Designing a minibinder for a bacterial antibiotic biosynthesis monooxygenase

This site poses two chemical problems at once. One part is a β-strand, whose backbone needs hydrogen-bond partners in the right register. The other is a helical surface that mixes charged, polar and aromatic side chains, where a binder must repay the cost of displacing water. The target is a bacterial antibiotic biosynthesis monooxygenase, and the binder has 63 residues.

Target sequence: MTGAAPARFYLSGRLLCASSDEAEIVARHLTEHICLSRAESGCLSFEVTQEGDPLVWRVEECFTDRAAFELHQTRARASDWGRATSAIARVYESWEAQAEDPGAEISG

Starting binder: RPPEIRVSQIDFGGRSRIIRVFVDGRLVFEEELPADDDSPDYFRFEYDPETGELQPEPVRLRQ

Backbone model:
């Protein structure tokens, strides 16, 4: 077998705010969190969008490998985002998969 | 082909977490973890093809 690129790390899920106060916390910190996350060299995509229910935020993340995800988690948890949102419930799923799309546009 | 491993985490706002691991869509591991400083931040899961068992490895990101 030829040497393949490392498997990419994916995370998909939701932040589930219990109140409008929690949703306001998310909204206040979200722009900086997205900006800092996308600036990480191992972050391939990072999407957070509010759903029809204003208390619910959909999260979709992709990283070059598991190590890149772990670096992201370390930084995010120590950030203003991590401290401000630590009490907000989350339902996440993660997995690793080879990138099957040969047309990925990488600016490296 | 290698099995598909998916890790699901439900975090109850820092009070507790439920971790579930699925192999090819079948639930093979489920555990509730308390949210305290002694709990790991997450788990890596190593699949042992000889036994068919999935071995959790706790990870602490702040150490």
């Amino acid at each position: 077998m030829t040497g393949a690129a490392p498997a990419r790390f994916y995370l998909s899920g939701r932040l589930l705010c219990a109140s409008s106060d929690e949703a306001e916390i998310v909204a206040r910190h979200l722009t900086e969190h997205i900006c800092l996350s996308r600036a990480e060299s191992g972050c391939l995509s990072f999407e957070v969008t509010q759903e029809g229910d204003p208390l619910v935020w959909r999260v979709e993340e992709c990283f070059t490998d598991r190590a890149a995800f772990e670096l992201h988690q370390t930084r995010a948890r120590a950030s203003d985002w991590g401290r401000a949102t630590s009490a907000i419930a989350r339902v996440y799923e993660s997995w690793e998969a080879q990138a099957e799309d040969p047309g990925a546009e990488i600016s490296g | 082909r290698p099995p598909e491993i998916r890790v699901s985490q439900i975090d109850f706002g820092g009070r507790s977490r439920i971790i579930r691991v699925f192999v090819d869509g079948r639930l093979v591991f489920e555990e509730e973890l308390p949210a305290d400083d002694d709990s790991p931040d997450y788990f890596r899961f190593e699949y042992d093809p000889e036994t068919g068992e999935l071995q959790p490895e706790p990870v602490r990101l702040r150490q």

All structures and binding effects here are predicted by computation, and none is an experimental result.

In the starting model, the binder's first strand pairs with the target's strand: binder Val7, Gln9 and Asp11 form backbone hydrogen bonds with target Ser94, Tyr92 and Arg90, respectively. The binder's fourth strand and a loop near its C-terminus face the helical surface. Every substitution is in the binder, and each mutant is made from, and compared with, the best design so far.

1. What happens with Val7→Pro in the first strand and Leu61→Phe in the C-terminal loop? The result is a large predicted loss, and the mutant cannot be placed reliably on the target. Proline lacks the amide hydrogen that strand pairing uses, so it may break Val7's backbone link to target Ser94. Phenylalanine may also fit poorly where Leu61 rests against target Glu70 and Gln73. The two effects cannot be separated, and neither substitution is kept.

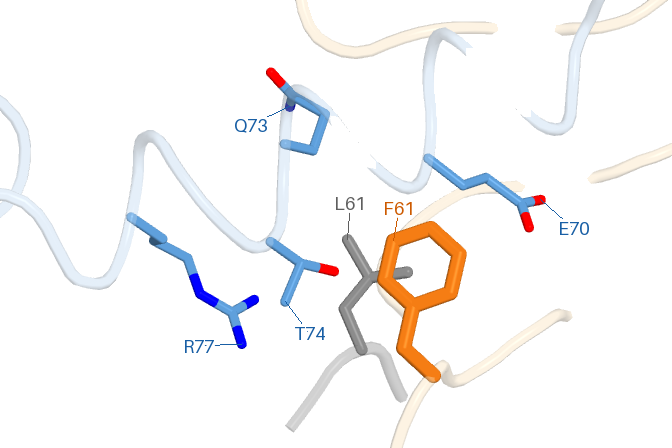
Leu61→Phe near target Glu70, Gln73, Thr74 and Arg77, with the mutant laid onto the earlier design's pose (old side chain gray, new one orange, target residues blue). Throughout, dashed lines are the polar contacts of just the one model drawn; only those that persist from model to model count as bonds in the text.

2. How does the binder fare with Gln9→Met in the first strand and Gly14→Tyr in the following loop? Predicted binding is weaker, with no dependable model of the complex. Gln9 pairs with target Tyr92 through its backbone, while Gly14 only grazes target Ser86. Either the loss of a polar side chain or new bulk in the loop could be responsible. The starting design stays.

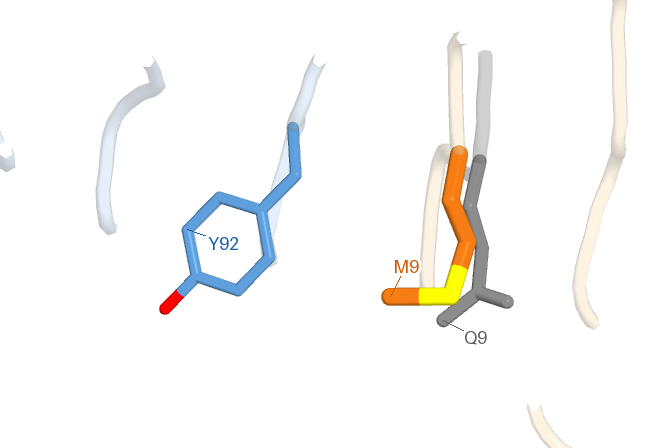
Gln9→Met beside target Tyr92.

3. What does Arg44→Gln do in the fourth strand? It is expected to reduce affinity. Arg44 forms a salt bridge with target Glu70 but also lies against the like-charged target Arg66. Glutamine keeps contact with Arg66 and removes the repulsion, yet loses the bridge, and binder Leu61 slips away from target Gln73. The bridge seems worth more than the repulsion costs, and Arg44 is retained.

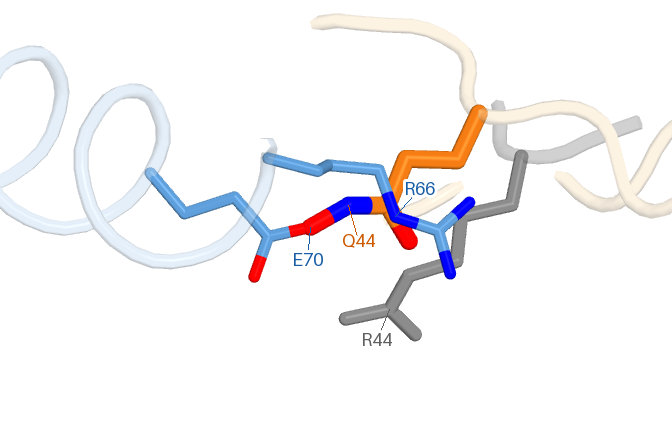
Arg44→Gln with target Arg66 and Glu70.

4. What about Tyr42→Met, on the same strand? This substitution brings a predicted gain. Tyrosine lies against target Glu70 and hydrogen-bonds to it. Methionine gives up that bond, but still touches Glu70 and also reaches target Phe69. A flexible, nonpolar side chain probably settles against this surface better than a rigid ring does. Met42 is carried forward.

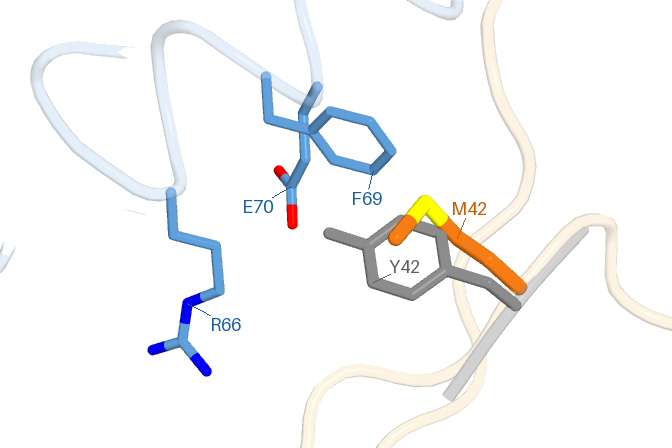
Tyr42→Met with target Arg66, Phe69 and Glu70.

5. How do Gln9→Glu and the C-terminal loop substitution Arg62→Pro perform together? Predicted binding is stronger. Glu9 preserves the backbone bond to target Tyr92 and adds side-chain contact and a further hydrogen bond, plausibly because a carboxylate is a good acceptor for a phenolic hydroxyl. Pro62 sits against target Thr74, which arginine only brushed, and may stiffen the loop. Either could supply the gain, and both join the best design so far.

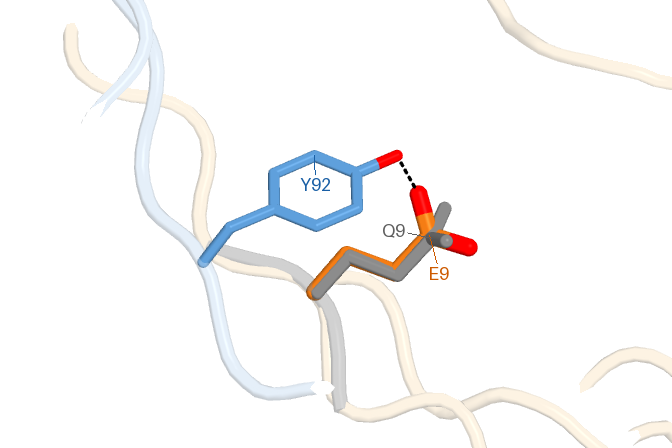
Gln9→Glu beside target Tyr92.

6. What follows from Ile5→Phe and Ile10→Glu, both in the first strand? The pair gives a predicted loss and is dropped. Either residue at position 5 merely skims target Ser94, Trp95 and Glu96, and Glu10 touches target Val91 just as isoleucine does. The contacts alone do not explain the result, though a carboxylate is a poor chemical match for a nonpolar valine.

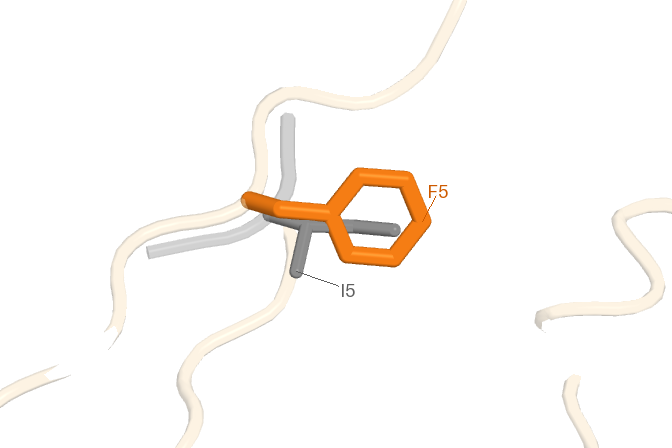
Ile5→Phe, with no target residue close enough to be drawn.

7. What is the effect of Glu9→Val with the loop substitution Gly13→Val? The mutant is expected to reduce affinity greatly, and its position on the target becomes uncertain. Valine cannot make Glu9's side-chain hydrogen bond to target Tyr92. Gly13 lightly touches the target from Ser86 to Ala89, where a branched side chain might crowd the surface or strain the binder's loop. Neither valine is adopted.

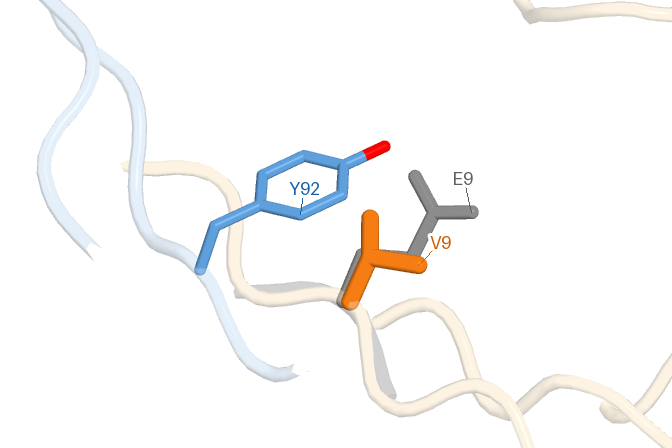
Glu9→Val beside target Tyr92.

8. What happens when Glu9→Gln is combined with Leu61→Val? Predicted binding is much weaker. Gln9 keeps only the backbone bond to target Tyr92. Leu61, which at this stage spans target Glu70, Gln73 and Arg77, gives way to a shorter side chain that meets only target Thr74, and binder Pro62 loses its own contact there. Both parts of the interface give up contacts, so the blame cannot be assigned. Glu9 and Leu61 stay.

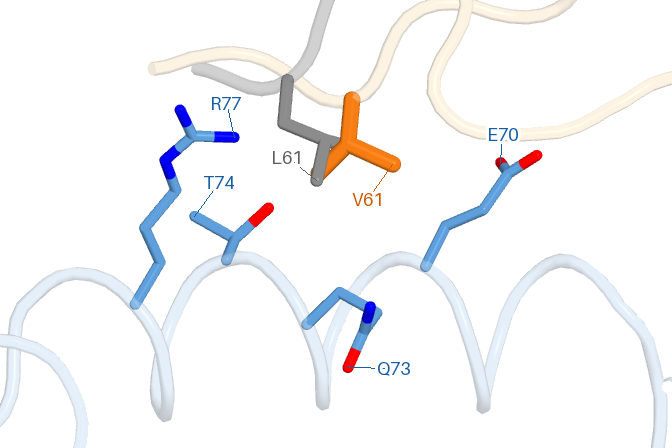
Leu61→Val with target Glu70, Gln73, Thr74 and Arg77.

9. How does the design respond to Asp11→Gln in the first strand and Asp41→Thr in the fourth? The predicted loss is large, and no trustworthy binding arrangement emerges. Asp11 pairs with the backbone of target Arg90, and Asp41 forms a salt bridge with target Arg77. Removing two negative charges near arginines probably spoils the electrostatic match, although their separate shares are unknown. Both aspartates are retained.

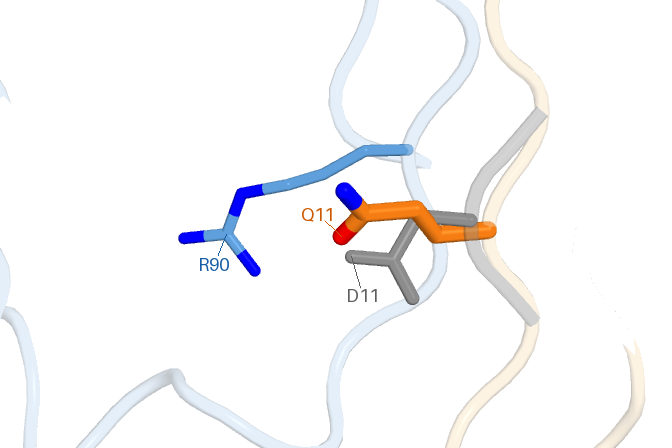
Asp11→Gln beside target Arg90.

10. What does Glu9→Lys do on its own? It is expected to reduce affinity sharply and is not kept. The backbone bond to target Tyr92 survives, but the side-chain contact and extra hydrogen bond disappear. With nothing else changed, this shows that the side chain at position 9 matters in the model. Lysine cannot accept a hydrogen bond as glutamate does, and its positive charge may be unwelcome at this arginine-bearing site.

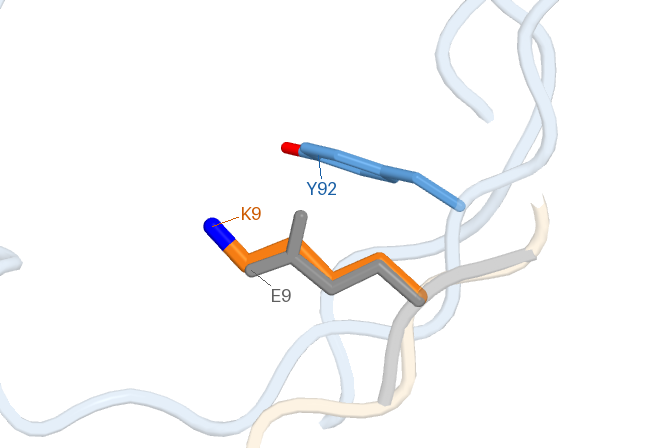
Glu9→Lys beside target Tyr92.

11. What comes of Val21→Ala in the second strand and Asp37→Pro in a loop? Together they produce a large predicted gain, and both are carried forward. Neither position makes lasting contact with the target before or after, so direct contacts offer no explanation. Proline may restrict the loop, or alanine may adjust the binder's internal packing, but these are guesses and neither substitution is tested alone.

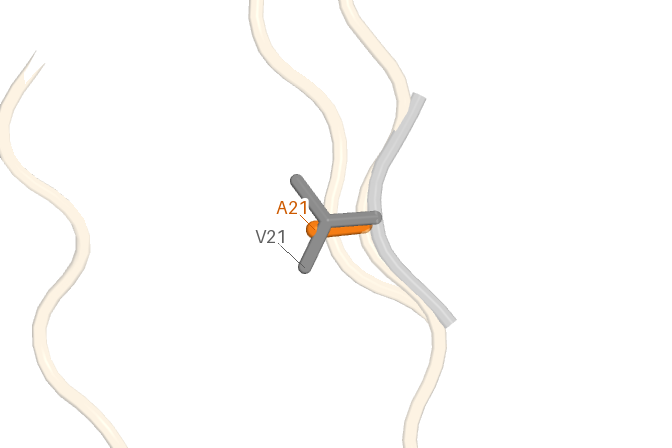
Val21→Ala, with no target residue close enough to be drawn.

12. How does the binder fare with Gly14→Asn and the third-strand substitution Leu33→Val? Predicted binding is about the same. Asn14 grazes target Ser86 as glycine does, and position 33 has no persistent target contact in either form. With the interface little altered at these positions, the best design so far stands.

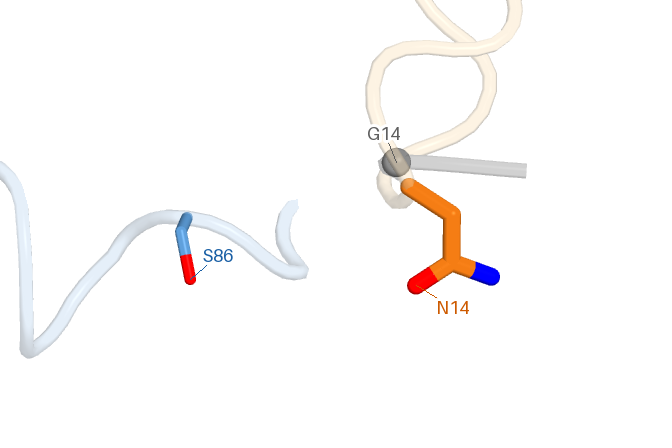
Gly14→Asn beside target Ser86.

13. What if Gly14→Asn is paired with Glu46→Ser in the fourth strand? Predicted affinity is essentially unchanged. Asn14 now rests against target Ser86 and Ala87, while Ser46 forfeits the salt bridge that Glu46 makes with target Arg66. The new contact may offset the lost one, or both may count for little. Neither substitution is taken up.

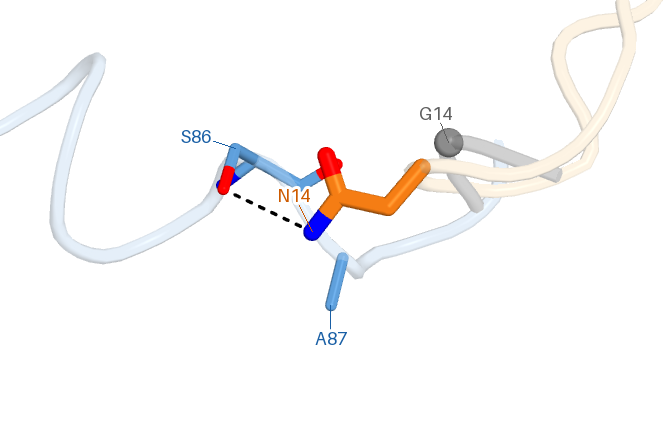
Gly14→Asn with target Ser86 and Ala87.

14. What do the neighboring substitutions Arg44→Met and Phe45→Glu do? Predicted binding is far weaker, and the complex can no longer be modelled with confidence. Methionine cannot form Arg44's salt bridge to target Glu70, a loss also seen with glutamine. Phe45 has only marginal contact with target Arg66, but replacing its ring with a charge could disturb the binder's own fold. The mutant is set aside.

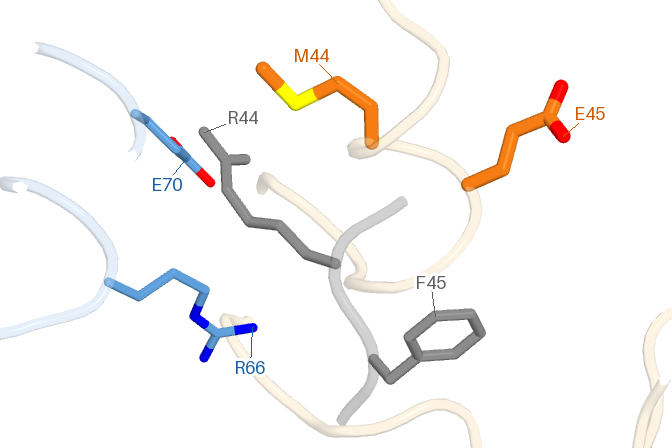
Arg44→Met and Phe45→Glu near target Arg66 and Glu70, with the mutant laid onto the earlier design's pose.

15. What is the effect of Ser8→Tyr in the first strand with Gly14→Trp? The pair is expected to reduce affinity and is discarded. Tyr8 lies against target Glu93, where serine made only faint contact, and Trp14 just skims target Ala87. These contacts do not account for the loss. Both mutants with an aromatic residue at position 14 lose ground whereas those with asparagine hold level, which hints at a size limit, though each carries a second substitution.

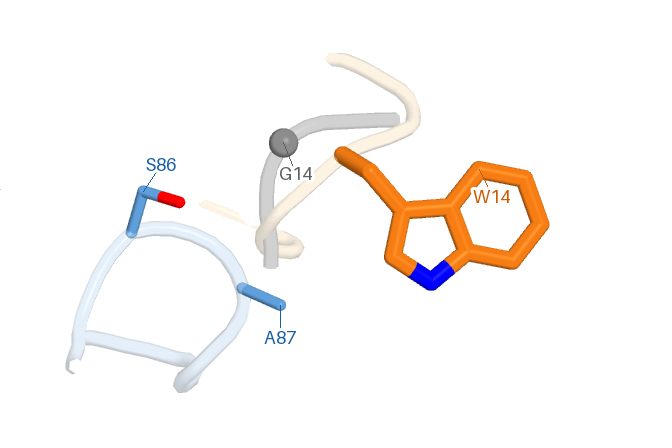
Gly14→Trp with target Ser86 and Ala87.

16. How does Glu9→Lys behave alongside Gly13→Ser? The mutant shows a large predicted loss and has no reliable placement on the target. In the design it comes from, Glu9 pairs with the backbone of target Tyr92, and Gly13 lies lightly along target Ser86 to Ala89. Lysine alone was already very costly, so the result says little about serine. Neither is kept.

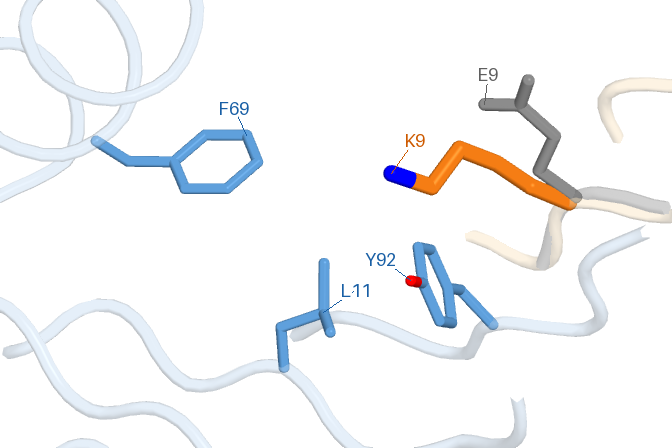
Glu9→Lys near target Leu11, Phe69 and Tyr92, with the mutant laid onto the earlier design's pose.

The best design overall is the eleventh mutant, which carries Gln9→Glu, Val21→Ala, Asp37→Pro, Tyr42→Met and Arg62→Pro. Its predicted binding is much stronger than that of the starting design, and its interface is modelled with confidence.

Final binder: RPPEIRVSEIDFGGRSRIIRAFVDGRLVFEEELPADPDSPDMFRFEYDPETGELQPEPVRLPQ

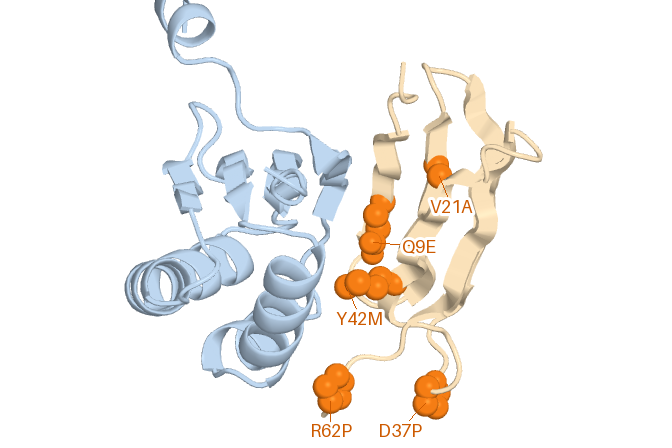
The whole final complex, with the target pale blue, the binder pale orange and the side chains that differ from the start as orange spheres.

Along the target's strand, the predictions favor unbroken backbone pairing from binder positions 7, 9 and 11. Binder Arg6 adds a salt bridge to target Glu93 and contact with Trp95, and nonpolar Ile10 covers target Val91. Glutamate is the preferred residue at position 9, although only its backbone bond to target Tyr92 persists in the final model.

On the helical surface, they favor complementary charges: binder Asp41 opposite target Arg77, and binder Arg44 opposite target Glu70. The bridge from binder Glu46 to target Arg66 appears more dispensable. Nonpolar side chains complete this face, with binder Met42 and Leu61 against target Glu70 and Gln73, and binder Pro62 against target Thr74. Ala21 and Pro37 are worth keeping as a pair, despite making no steady target contact.

The clearest things to avoid are lysine at binder position 9 and loss of the arginine at 44. On the weaker evidence of paired substitutions, the predictions also disfavor proline in the pairing strand, charge at 10 or 45, removal of the aspartates at 11 and 41, replacement of Gly13 or Leu61, and aromatic bulk at 14.